Designing a minibinder against a Clostridium PIN domain-containing protein

The target is a PIN domain-containing protein from Clostridium.

Target sequence: MIYAIYKNKIYLANVRQSKVRLKTRVAELGFNELVDLAGNVHKDIFIKEVDMNDVDIIYEVEYRVLYRGNEYKCLKVAKETVDINYITIFTSDSDIANQCGFIKKEQFIFDKDVSLDEIDALIEIKKPILKFSHLKDQKIKIEQKNIRDYLSNIIE

Starting minibinder: QRLRFFFFVYRRDQGSFDFDKLFEYVEDYLKEDFGYDDEIIQYVLNRLRDKLEEYLEEKKEKDGEKFFFITPEVVDDLLFDIIFDPN

Computed backbone of the complex, before any changes:
């Protein structure tokens, strides 16, 4: 997910050349509905296009999962993950996969579905991008007891 | 309206990528959630191919790998550009 901070508020963002499309689920002043390729108006998304120079920062969010003393790359982490109640972790290391009960999915990919209650922590990594890519990444550790509350508050 | 599945793509020996599995999912998604006909879907898939190739070439230069991992968020962003950008 890509986010931008604009006028002290966090928005979902879509980046096009030198423009940033701020996205919201609710109508706000200066945000407009879009029409798709088939001519349909989408009522669940509103867009404001702003100049890249008018945003305070643009960053991408990535996740890692701390599970049984190891940190793993993971598949989708989103608000709906609360209801799904698991995160899929993965590795390319066949020795770890065999020792830890991962399932081979592709030539170099082994995965495992781990329940939110089995996860020691979720690691949120905010990576500044584009003109902000010289800034350092910010990592936040979300302890197990806070994971569901964190997921429920993801901006989508 | 979000893709829930991740895709692994392979670089072929001639340098092109194999998107067959990903495009099968995207086609079904466009039919079910947007109600698009085959003509619009083919247009979207052709543009998606170009955008994904550009995306993966940039990642390849950093990592040098033959196998890439594409997130639903990347696909959603690229589809958003195609569906809501008439250019």
């Amino acid at each position: 997910m890509i986010y931008a901070i604009y006028k002290n508020k966090i928005y979902l963002a879509n980046v096009r050349q030198s423009k940033v499309r701020l996205k919201t689920r609710v109508a706000e002043l200066g945000f407009n509905e879009l029409v798709d390729l088939a001519g349909n108006v989408h009522k669940d998304i509103f867009i404001k296009e702003v100049d890249m120079n008018d945003v305070d920062i643009i960053y991408e969010v990535e996740y890692r999962v701390l599970y049984r003393g190891n940190e793993y790359k993971c598949l989708k982490v989103a608000k709906e993950t609360v209801d799904i109640n698991y995160i899929t972790i993965f590795t390319s290391d066949s020795d770890i996969a065999n020792q830890c009960g991962f399932i081979k999915k592709e030539q170099f990919i082994f995965d495992k579905d781990v329940s939110l209650d089995e996860i020691d922590a979720l690691i949120e990594i905010k990576k500044p991008i584009l003109k902000f890519s010289h800034l350092k990444d910010q990592k936040i550790k979300i302890e197990q007891k806070n994971i569901r509350d964190y997921l429920s508050n993801i901006i989508e | 309206q979000r893709l829930r599945f991740f895709f692994f793509v392979y670089r072929r020996d001639q340098g092109s990528f194999d998107f067959d599995k990903l495009f099968e999912y995207v086609e079904d998604y466009l039919k079910e959630d947007f109600g698009y006909d085959d003509e619009i879907i083919q247009y979207v898939l052709n543009r998606l191919r170009d955008k994904l190739e550009e995306y993966l070439e940039e990642k390849k230069e950093k990592d040098g790998e033959k196998f890439f991992f594409i997130t639903p968020e990347v696909v959603d962003d690229l589809l958003f550009d195609i569906i809501f950008d008439p250019n």

All structures and changes in binding described here are computed predictions, not measurements.

The first design combines binder mutations F67L and F80H. F67, on the second strand, rests against target F108, while F80, on the third helix, lies among target N14, R21, K23, L34 and I47. The prediction is a worse binder, and the starting design is kept. No reliable binding pose emerges. Leucine offers less surface and histidine is more polar, so either could weaken the packing.

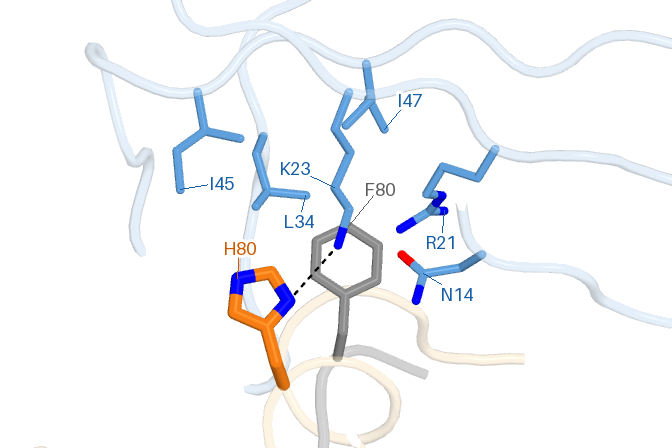
F80H near target N14, R21, K23, L34 and I47, with the old side chain gray, the new one orange and target residues blue. Here and below, any dashes link polar atoms that lie close in one sampled model; the text counts only contacts that most of the models share.

Next come Y36F and P86N, both in binder loops. Y36 hydrogen bonds to target D36 and packs against D36 and A38, whereas P86 has no lasting contact. The predicted effect is stronger binding, making this the best design so far. F36 gives up the hydrogen bond but also reaches target L37, suggesting that the ring matters more than the hydroxyl. N86 makes no stable contact, yet neighboring N87 now meets target L34 and V35 and hydrogen bonds to the V35 backbone. Removing proline may free the tail to settle there.

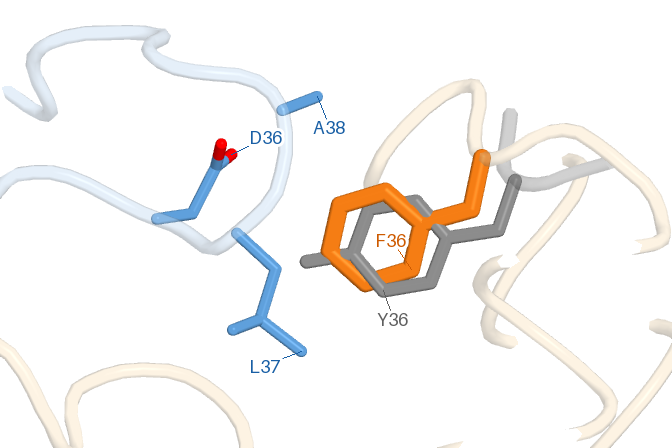
Y36F beside target D36, L37 and A38.

I40M alters a second-helix residue lying against target L37 and A38, and F69Y a second-strand residue against target F90. The modeled complex suggests looser binding than in the best design so far, so neither is kept. M40 retains only L37, and Y69 still meets F90. Flexible methionine may fit less snugly, or the hydroxyl may be unwelcome on a nonpolar surface.

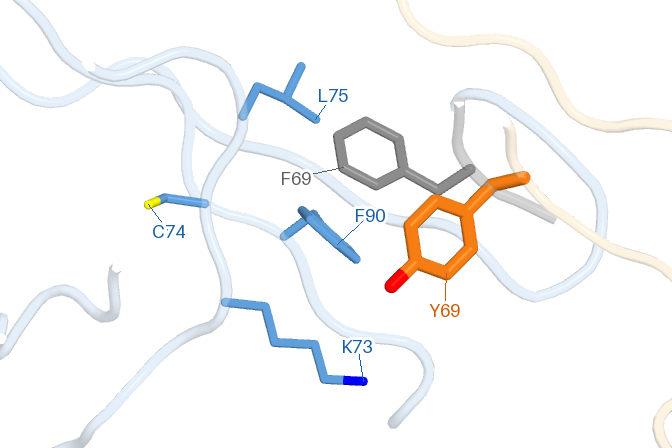
F69Y with target K73, C74, L75 and F90.

F8Y is paired with F84L. Binder F8 only grazes target L75, but F84, on the third helix, covers target L34, V35, D36 and H42 and makes a backbone hydrogen bond to R21. This design is predicted to bind far worse and is dropped. Y8 reaches target E106 and I109, while L84 shifts to R21, L34 and I47. The backbone hydrogen bond between binder I83 and target L37 also disappears, so the large ring may help position this helix.

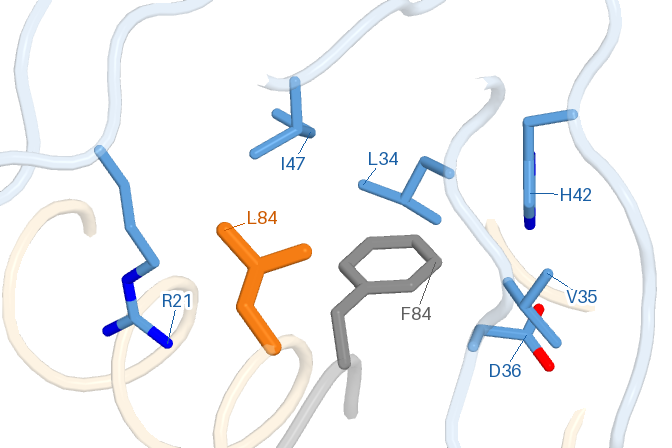
F84L among target R21, L34, V35, D36, H42 and I47.

F8L changes the same first-strand position, alongside N87Y, which replaces the terminal asparagine held against target L34 and V35. Binding is expected to weaken, and both are discarded. L8 meets target E106 and I109, but Y87 finds no stable partner, and binder D77 loses its hydrogen bond to target N14. Tyrosine probably cannot reproduce the small amide's bond to the V35 backbone.

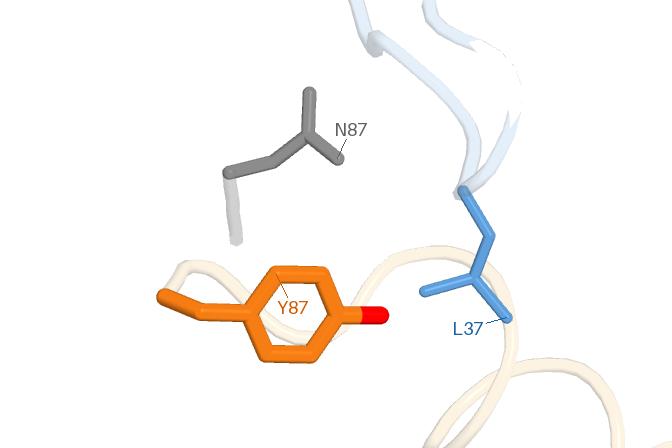
N87Y near target L37, with the old binder overlaid on the new pose.

The following design carries F36M and D77E. Binder F36 spans target D36, L37 and A38, and D77, on the third helix, hydrogen bonds to target N14. The model suggests much looser binding, so the best design so far stands. M36 merely brushes L37 and A38, and E77 only skims target M1, I2 and N14. Methionine lacks the ring's flat face, and glutamate may be too long for the hydrogen bond.

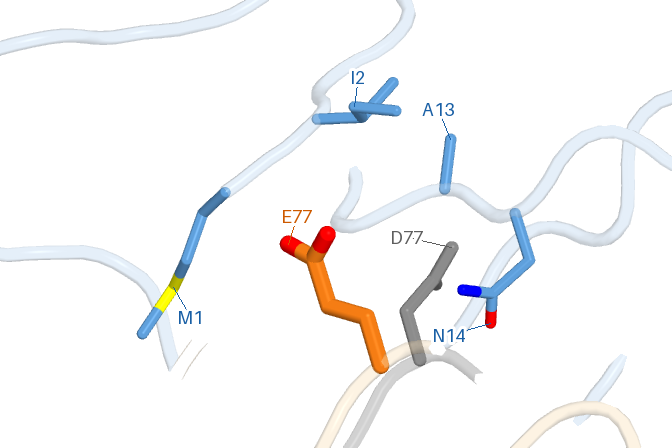
D77E with target M1, I2, A13 and N14.

R4N replaces a loop residue with no persistent contact, and F34I a first-helix ring resting on target D36 and H42. The result is a predicted worse binder, which is set aside. N4 lightly touches target L75 and K76, and I34 keeps just a faint contact with D36. The pose shifts and binder N87 loses its hold, perhaps because isoleucine cannot fill the ring's place against H42.

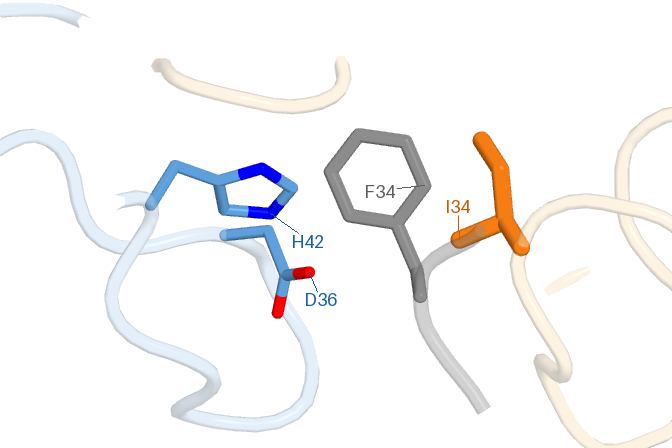
F34I beside target D36 and H42.

F7Y, in a binder loop, and E58R, on the second helix, both change residues without stable target contacts. Their predicted effect is stronger binding, and both enter the best design so far. Y7 packs against target L75, while R58 stays off the interface. Binder R11 gains a salt bridge to target E106 and a hydrogen bond to the Q107 backbone. The first strand may be better seated, although the contacts do not show which mutation is responsible.

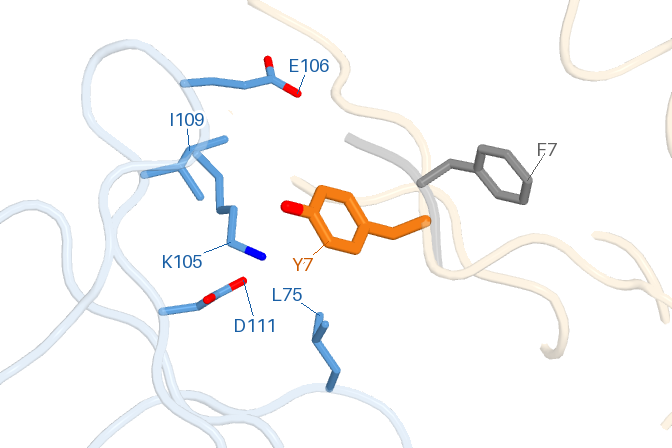
F7Y with target L75, K105, E106, I109 and D111.

Y7L and F36A remove the rings lying against target L75 and against target D36 and A38, respectively. The modeled complex suggests far looser binding, and neither is retained. L7 meets target L75, F90 and I109, but A36 has no lasting contact and the pose moves. Binder R11 and F34 lose contacts, which new salt bridges to target E60 apparently cannot offset. As with methionine, the result is consistent with position 36 needing a ring.

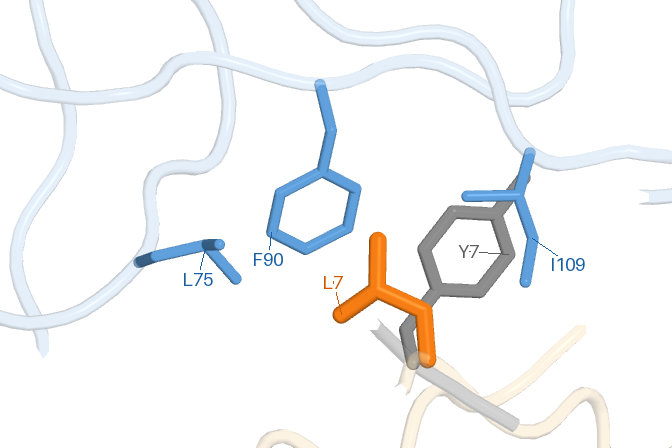
Y7L near target L75, F90 and I109, with the old binder overlaid on the new pose.

D81N and I83V both fall on the third helix. D81 lies against target R16, and I83 packs against target D36 and shares a backbone hydrogen bond with L37. The prediction is a better binder, which becomes the best design so far. N81 hydrogen bonds to target N14 and the V15 backbone, while V83 preserves the isoleucine's contacts. Unlike aspartate, asparagine can donate as well as accept hydrogen bonds, which plausibly suits this strand, though valine may also contribute.

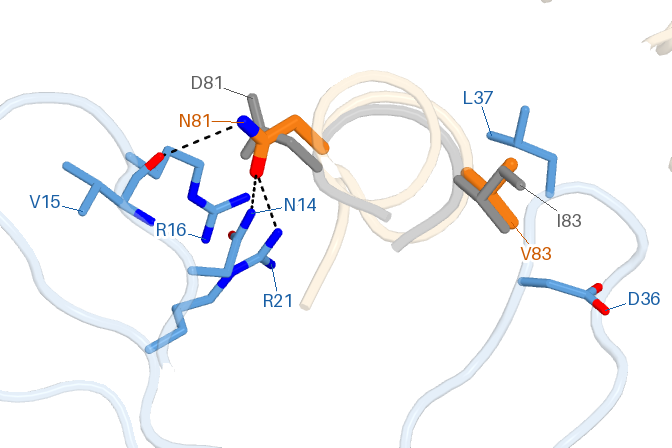
D81N and I83V with target N14, V15, R16, R21, D36 and L37.

Y43S changes a second-helix residue against target L37, and F67N the ring against target F108 and I109. Binding is expected to become much weaker, so both are dropped. S43 no longer holds the target, and N67 scarcely reaches F108. Small polar side chains probably leave these hydrophobic patches uncovered, and the earlier design with leucine at 67 also lost ground.

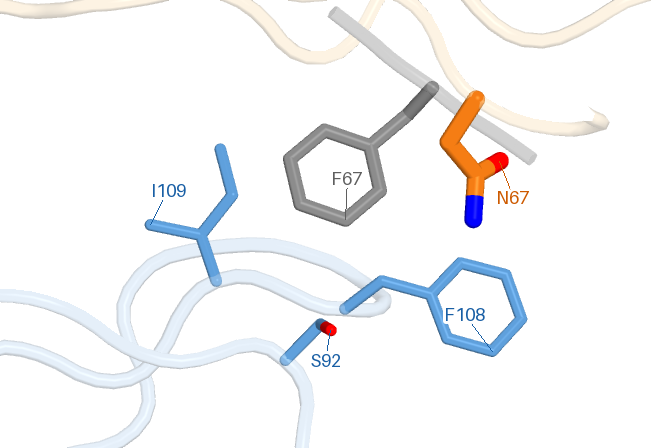
F67N with target S92, F108 and I109.

F6I is tried with K66F. Both are binder loop positions, F6 lying among target L75, K76, T88 and F90, and K66 against target F108. The model suggests looser binding, and the pair is discarded. I6 only grazes L75, and F66 finds no consistent partner. Isoleucine seems too short to span the patch, and placing a ring near F108 does not ensure packing.

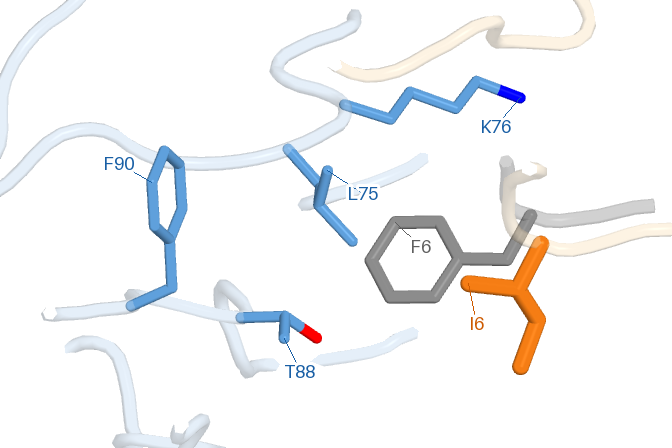
F6I among target L75, K76, T88 and F90.

R2F and R11A replace arginines that form salt bridges with target E80 and E106, respectively, with R11 also bonding to the Q107 backbone. This gives a far worse binder in the prediction, so both arginines stay. F2 just brushes target K76, A11 has no stable contact, and binder F6 and Y7 slip off target F90. The charge pairs probably help hold this segment in place.

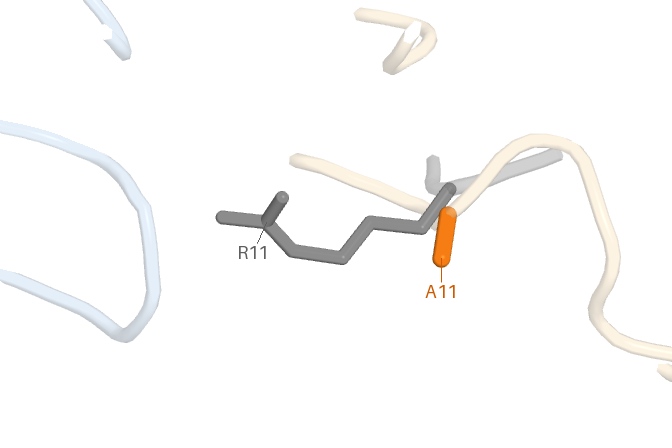
R11A, with the old binder overlaid on the new pose and no target residue near enough to draw.

Y43H revisits the ring on target L37, while F69D replaces the ring on target L75 and F90. The computed effect is much weaker binding, and neither is carried forward. H43 hardly reaches L37. D69 forms a salt bridge with target K73 but leaves the hydrophobic patch, and binder F6 loses L75 and K76. The added charge pair appears to be a poor exchange for nonpolar packing.

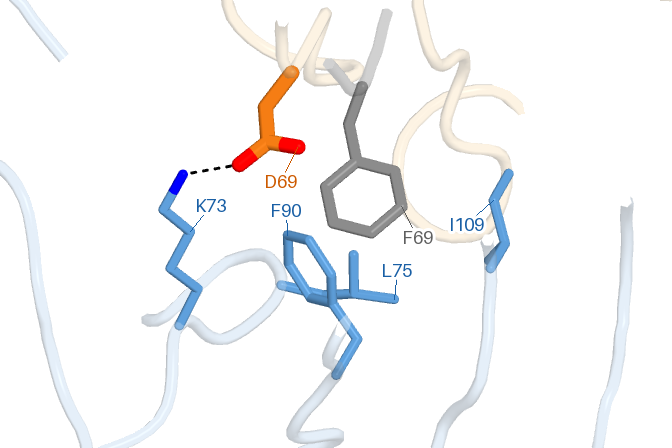
F69D with target K73, L75, F90 and I109.

F69Y returns, again changing the contact with target L75 and F90, now alongside I82V at a third-helix position that skims target L37. The modeled complex suggests looser binding, so both are rejected. V82 still only skims L37. Y69 exchanges L75 for target I109, and binder F6 loses L75, K76 and T88. Both designs containing Y69 fare worse, hinting that the hydroxyl is unfavorable, although neither tests it alone.

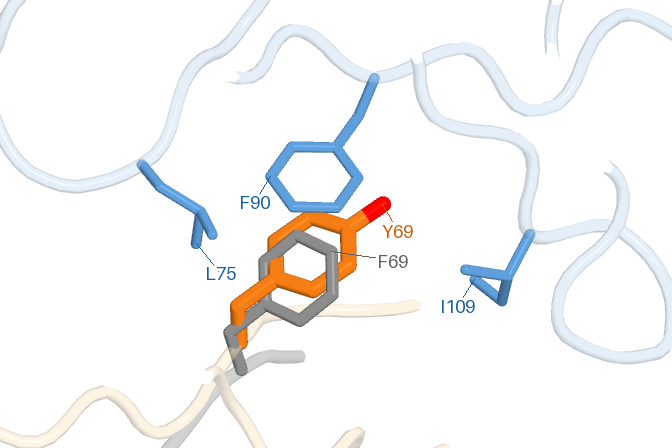
F69Y with target L75, F90 and I109.

The best design overall carries F7Y, Y36F, E58R, D81N, I83V and P86N. It is predicted to bind far better than the starting design, with a confidently modeled interface.

Final sequence: QRLRFFYFVYRRDQGSFDFDKLFEYVEDYLKEDFGFDDEIIQYVLNRLRDKLEEYLERKKEKDGEKFFFITPEVVDDLLFNIVFDNN

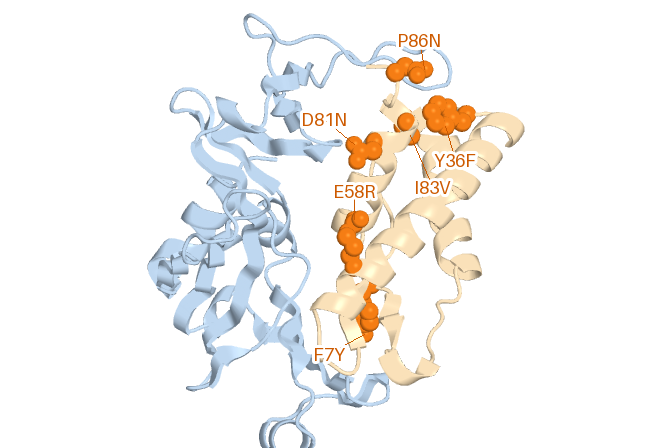
The final complex, with the target pale blue, the binder pale orange and side chains that differ from the start as orange spheres.

The predictions favor aromatic coverage of two target regions. Binder F6, Y7, F67 and F69 cover the surface formed by target L75, F90, F108 and I109, while binder F34, F36, Y43, F80 and F84 surround the target loop from L34 to H42, supported by nonpolar I40 and V83. Polar contacts complete the fit: arginines at binder positions 2 and 11 for target E80 and E106, and short hydrogen-bonding side chains at 77, 81 and 87 for target N14 and the V15 and V35 backbones. Because mutations come in pairs, these preferences remain inferences. The models argue against shrinking the rings, making them more polar (tyrosine at 7 being the exception), removing those arginines, or enlarging the side chains at 77 and 87.